# Shaping a minibinder for apo-citrate lyase phosphoribosyl-dephospho-CoA transferase

The target, from Yersiniaceae: MNRQHRMPPPRVVTLTQMLAARERRARRQQQALQCFGNTLICGTLIAPGGIKDSAAYRRLSHYAREAVAALCREKQWPVCWHQRWLHATGPEFMLVVEAAATEVKAALIALEERHPLGRLWDLDVLNAAGEVMSRTQLGIPPRRCLICPEPAHLCARARRHALWLIKEEIHHRMEHYERNNLAAPDAVTGTTGAADGGGVVAGGNADAETGAGG

The starting binder, 73 residues long: MNRRERRNARIRLLKKFVESGFYDKLSLEEQKEFARRFVSSDDYYKDFKEYQKKADFKSKEEVSEYLIDIISR

Folding the sequences together gives this model.
Amino acid sequence: MNRQHRMPPPRVVTLTQMLAARERRARRQQQALQCFGNTLICGTLIAPGGIKDSAAYRRLSHYAREAVAALCREKQWPVCWHQRWLHATGPEFMLVVEAAATEVKAALIALEERHPLGRLWDLDVLNAAGEVMSRTQLGIPPRRCLICPEPAHLCARARRHALWLIKEEIHHRMEHYERNNLAAPDAVTGTTGAADGGGVVAGGNADAETGAGG
Amino acid sequence: MNRRERRNARIRLLKKFVESGFYDKLSLEEQKEFARRFVSSDDYYKDFKEYQKKADFKSKEEVSEYLIDIISR
């Protein structure tokens, strides 16, 4: 009865929520490394502004997960574990893979650079000891801004580009990609049996949503 | 400490400051100054005048949105 809303309206995240999300992510990273003891891939999105979760951002994260999974198959890196999370603070995913952390990082940087959506992803790598593999360690330049040729972090700190312009560029790249490569999912918010992969429930049990909100 | 470690340390301090409730009690002008110091503590940010020009926030919500984006990377 109170289950008519499968996906809440987009909400502006608070600074408190974002700080908690960072801590939660760090805790999950530590737990995955303790359990599997191998190279950890962490995927988040470059999502400017206070809205960090949306149907569009969930699709963008899905594309990132699929691209990373495809890369792992191409490189023949066994995937020991993977998981994803959908939070108001943005979609996240992780994979543990059996491959050298520096090799994984280099391949992910190349993926970010060649994929039409790759500039919208933030793909991090931690080695088994929990050390972050950085572009600097590999002698690779920092990520470029979406709008201009300057480093992304400098443009963000200086607020060089209006937020609406950055959001428009993200929208444009996603629309172009989906038009030319994939059909957009029509019922991303639907979870009842006939929905796309985001709502698959074994046995068609709608009660799996509990119906009580959130 | 390397750049990443220094950034993480600053974010941990921000977390404590926000969780204590002191950050939310700051005036808009005080929050703007906090944000300025937060991003300039990199020691290499030399465009302070440009930051001042671009950091003309109209509300506490705008400052929060900026910090959210800075810490999201």

The site includes a target helix carrying L15, M18, L19, R22 and E23, a loop from I46 to K52, and a stretch around R157. The binder's first helix lies against the target helix, and its third reaches all three regions. Every structure and outcome here is a computer prediction, with nothing measured in a lab. Each mutant is compared with the baseline, the best design up to that point.

## The binder's first helix

How does R10Y compare with the baseline, given that binder R10 has no lasting contact with the target?

It probably matches the baseline, and it is not kept. The tyrosine finds no steady partner either, which suggests that this position contributes little to the interface.

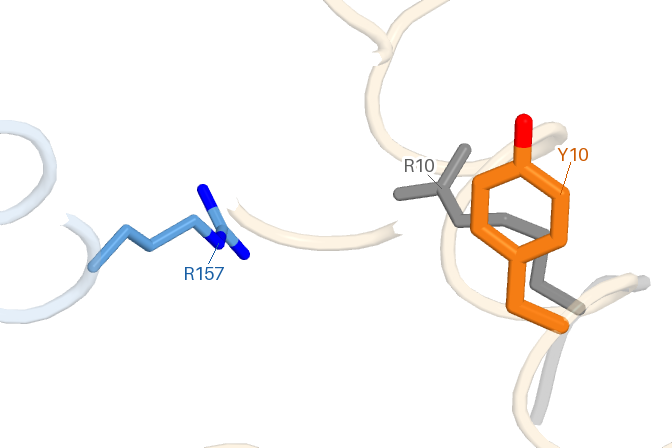
R10Y near target R157, with the old side chain in gray, the new one in orange and target residues in blue. In every panel, a dashed line is a polar contact in that particular model; some don't hold up in repeat predictions, and the text doesn't count them.

What affinity change is expected from K15L, where the binder's lysine lies against target L19 and forms a salt bridge with E23?

An increase is predicted, and this mutant becomes the baseline. The leucine touches only L19, while binder R12 takes up a salt bridge with E23. A hydrophobic side chain plausibly suits L19 better, and the lysine's charge pairing proves replaceable.

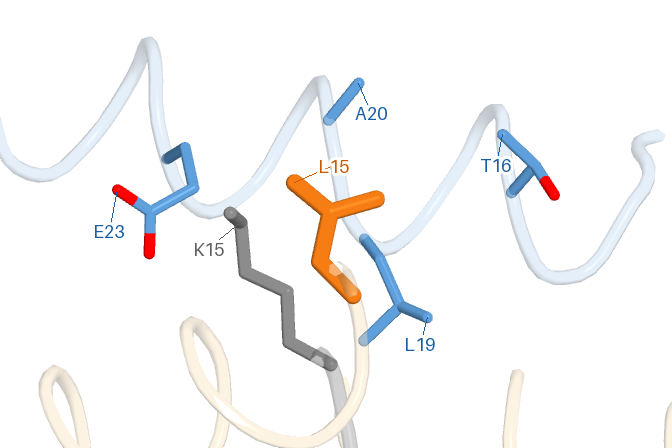
K15L with target T16, L19, A20 and E23.

Does L15I, replacing that new leucine beside target L19, make the binder weaker?

Yes, much weaker in the prediction. The isoleucine touches both L19 and E23, while binder R4 loses target L126 and binder Y51 loses target L154. The two isomers are similarly hydrophobic, so shape is the likely cause: isoleucine branches next to the backbone and may sit awkwardly here.

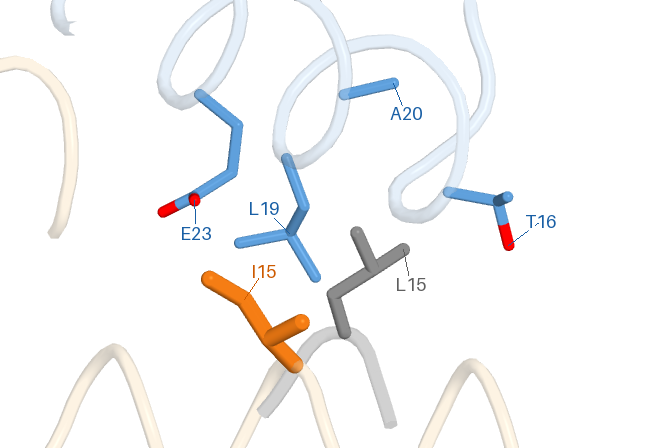
L15I with target T16, L19, A20 and E23.

## Around target L15

Is I68L worth making, when binder I68, in the third helix, nestles among target V13, T14, L15 and M18?

Probably not, as binding is predicted to fall sharply. The leucine keeps L15 and M18 but trades V13 and T14 for K52. The binder shifts, and its V18 and Y23 come away from target L15. Isoleucine's shape appears to help seat the whole binder.

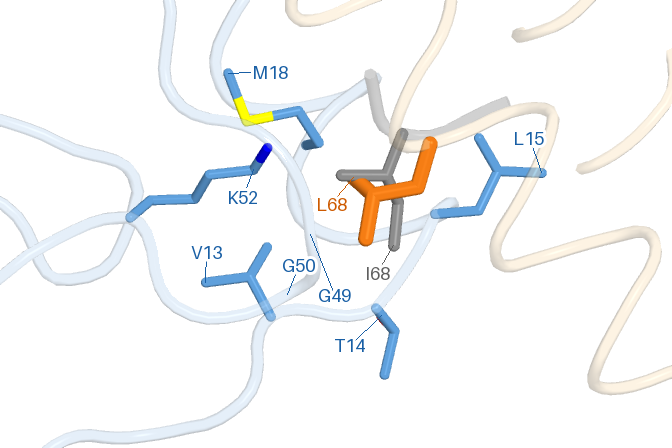
I68L with target V13, T14, L15, M18, G49, G50 and K52.

Is the interaction likely to be reinforced by V18R, at a first-helix valine that rests on target L15 and L19?

No, it is likely to be badly undermined. The arginine still touches L15 and hydrogen-bonds to target T16, but it loses L19, and binder Y23 loses target L15. One new polar bond seems poor compensation for putting a long, charged side chain into a hydrophobic cluster.

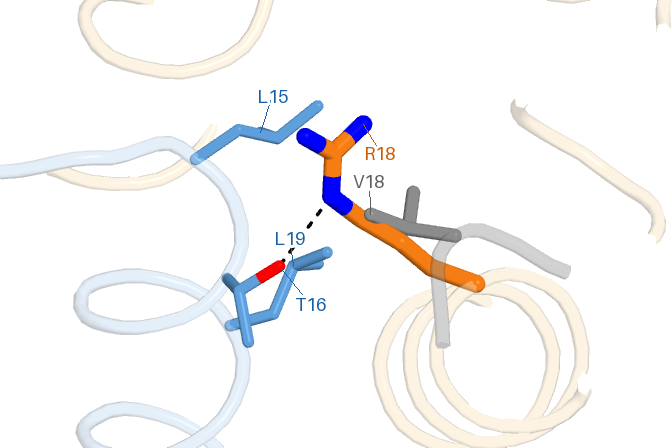
V18R with target L15, T16 and L19.

## The stretch around target R157

How does Y51K fare against the baseline, whose loop tyrosine leans on target L154 and R160 and hydrogen-bonds to R160?

It probably underperforms. The lysine makes no lasting contact, although binder E50 gains a salt bridge with R160. Lysine lacks the ring's broad packing surface, and its positive charge may be unwelcome in this arginine-rich region.

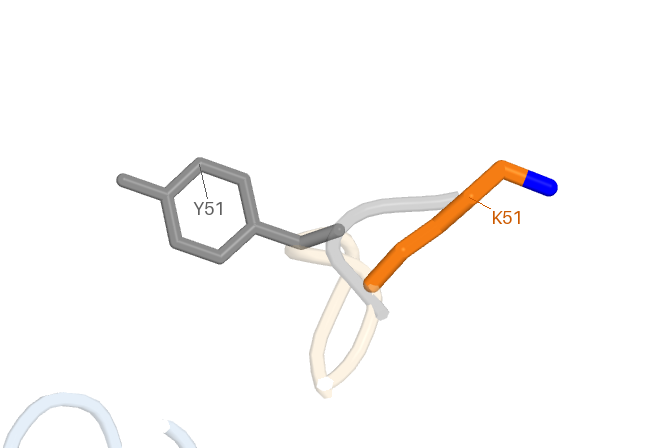
Y51K, with the old binder laid onto the new pose and no target residue near enough to draw.

What should happen to affinity with S40A, given that this serine in the binder's second helix hydrogen-bonds to target R157?

A decrease is expected. Alanine has no hydroxyl to offer and makes no steady contact. Binder D42 gains a salt bridge with R157, but that apparently does not make up for the lost bond and for losses elsewhere, including binder Y51's contact with target L154.

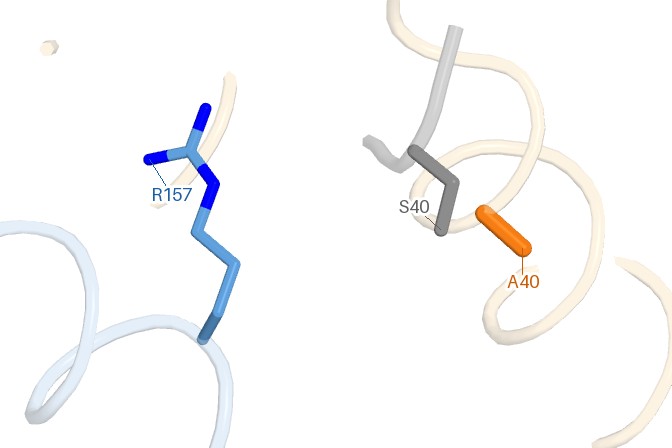
S40A with target R157.

## The binder's third helix

Does I71V weaken binding, where the binder's isoleucine sits against target M18 and L19 and its backbone hydrogen-bonds to R22?

No, binding is predicted to be stronger, and this mutant becomes the baseline, carrying K15L with it. Valine keeps the same contacts with one carbon fewer. Elsewhere, the backbone of binder Y45 bonds to target R157, binder K53 reaches A158, and binder E65 reaches L163. The smaller side chain may let the binder settle better, though the local contacts do not explain the gain.

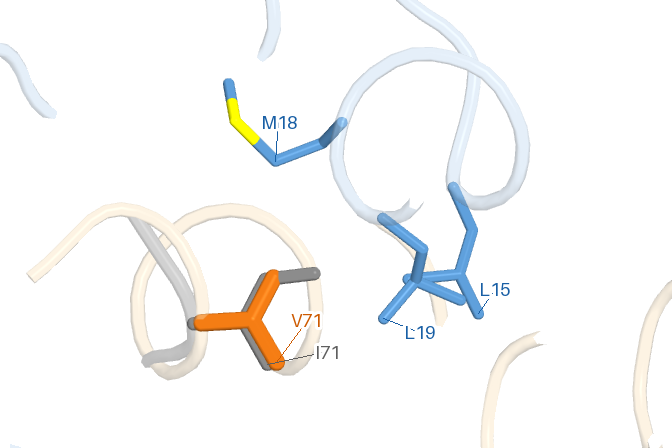
I71V with target L15, M18 and L19.

Is D69E worthwhile, when the binder's aspartate touches target P48, hydrogen-bonds to the G49 backbone and pairs with K52?

Probably not, since predicted binding drops. Glutamate preserves all of those interactions, but binder V18 loses target L19 and binder Y45 loses target R157. Perhaps the longer side chain holds the same partners only by nudging the rest of the binder out of place.

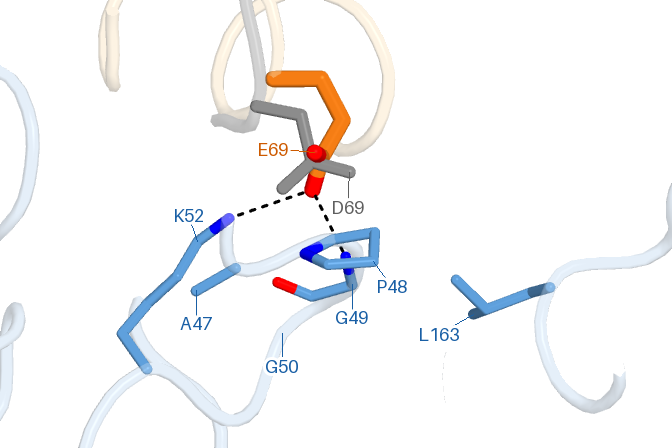
D69E with target A47, P48, G49, G50, K52 and L163.

Would S72R strengthen the interaction, at a binder serine that touches target M18 and bonds through its backbone to R25?

No, it is predicted to weaken it severely. The mutant cannot be placed on the target with confidence, so its contacts are unknown. Crowding is a possible cause, as is repulsion from target R22, R25 and K52.

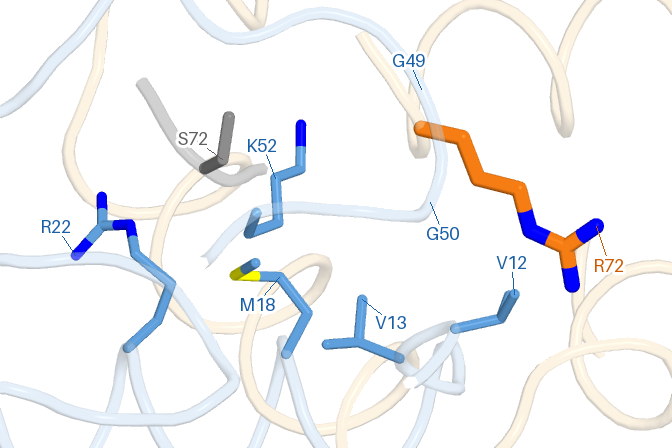
S72R laid onto the earlier design's pose, with target V12, V13, M18, R22, G49, G50 and K52.

How does I68V measure up to the baseline, in which binder I68 contacts target T14, L15 and M18?

It probably falls far short. Valine keeps L15 and M18 and touches V13, but loses T14, while binder N2 and R4 lose contacts at the far end of the interface. With leucine also faring badly, this position seems to need both the size and the branching of isoleucine.

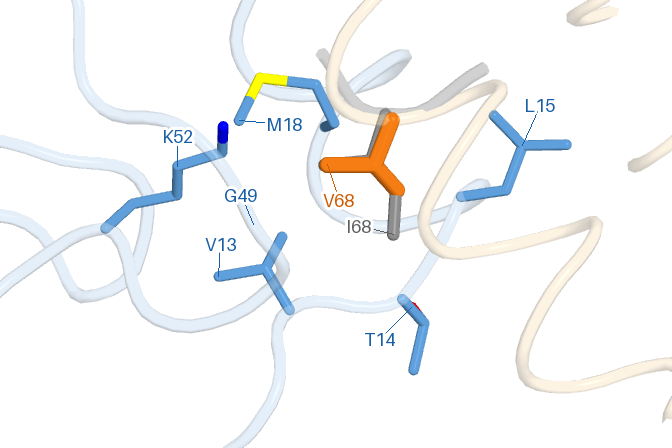
I68V with target V13, T14, L15, M18, G49 and K52.

## Across the binder's loop and flanking helices

What affinity change is expected for Y44K, which replaces a binder loop tyrosine resting on target H153?

None to speak of is predicted, and the baseline stays. The lysine only grazes H153, D122 and D124, with no salt bridge to either aspartate. The ring seems dispensable, though new contacts nearby, such as a bond from the backbone of binder K46 to target R157, may offset its loss.

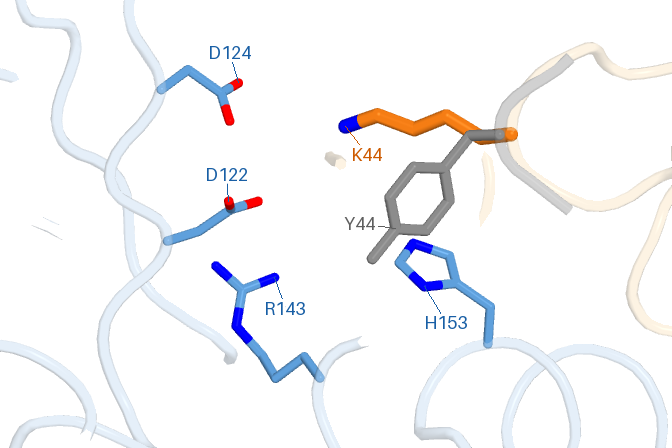
Y44K with target D122, D124, R143 and H153.

Does S72M, at the binder serine beside target M18 and R25, make for a weaker binder?

Yes, a far weaker one is predicted. Methionine lies against M18 and R22, but the backbone bond to R25 is gone. Both a charged and an uncharged long side chain fare poorly here, which points to limited room as the shared problem.

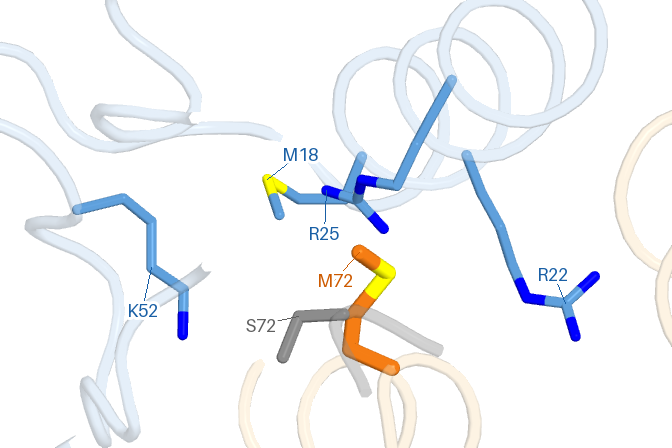
S72M with target M18, R22, R25 and K52.

Is D47V worth trying, given that this aspartate in the binder's loop lies against target L154?

Probably not, as a steep fall in binding is predicted. Valine might look like a natural partner for leucine, yet no reliable pose emerges. The aspartate may help shape the loop or complement the nearby target arginines, but the contacts do not settle this.

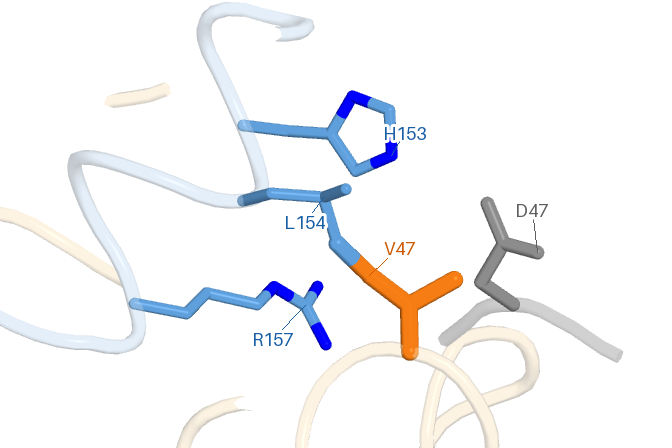
D47V with target H153, L154 and R157.

Is the interaction likely to be reinforced by L15F, where the binder's leucine touches target L19?

No, it is likely to be greatly undermined. The ring spreads across L19, A20 and E23, while binder N2 loses target E131 and binder R4 loses G130 and L126. Lysine, isoleucine and phenylalanine all press on E23 and all trail leucine, so the better fit may be one that covers L19 without crowding E23.

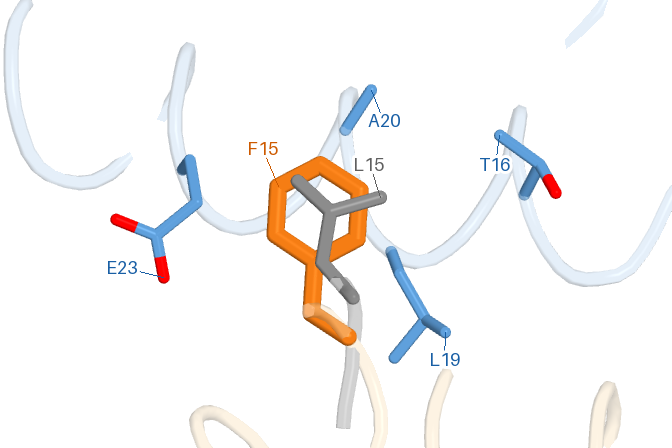
L15F with target T16, L19, A20 and E23.

## What the target wants

The best design combines K15L and I71V. Its interface is modelled with confidence, and it is predicted to bind far better than the starting binder.

Its sequence: MNRRERRNARIRLLLKFVESGFYDKLSLEEQKEFARRFVSSDDYYKDFKEYQKKADFKSKEEVSEYLIDIVSR

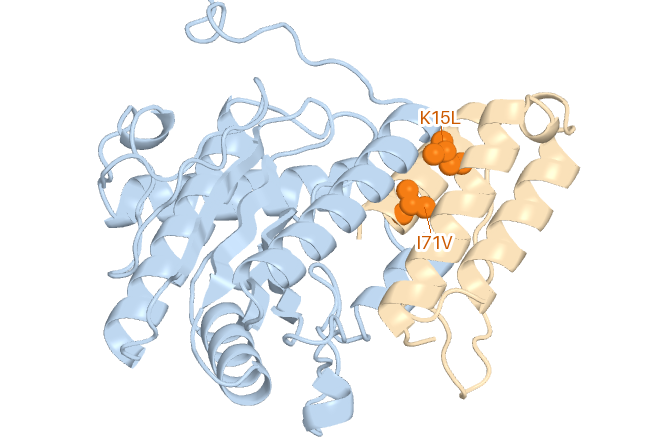
The final complex, with the target in pale blue, the binder in pale orange and the side chains that differ from the start as orange spheres.

The predictions favor closely fitted aliphatic side chains over target L15, M18 and L19: leucine at binder position 15, isoleucine at 68, and valine at 18 and 71. Around this core, they favor binder D69 facing target G49 and K52, a small serine at binder 72, and binder S40, D47 and Y51 along the stretch from target L154 to R160. Binder positions 10 and 44 look more tolerant, though each was tested with only one substitution.

The modelled results argue against a positive charge at binder 18 or 51, long side chains at 72, isoleucine or phenylalanine at 15, and valine at 47. Even conservative swaps at 68 and 69 cost predicted affinity, so this target appears to reward exact shape more than added bulk.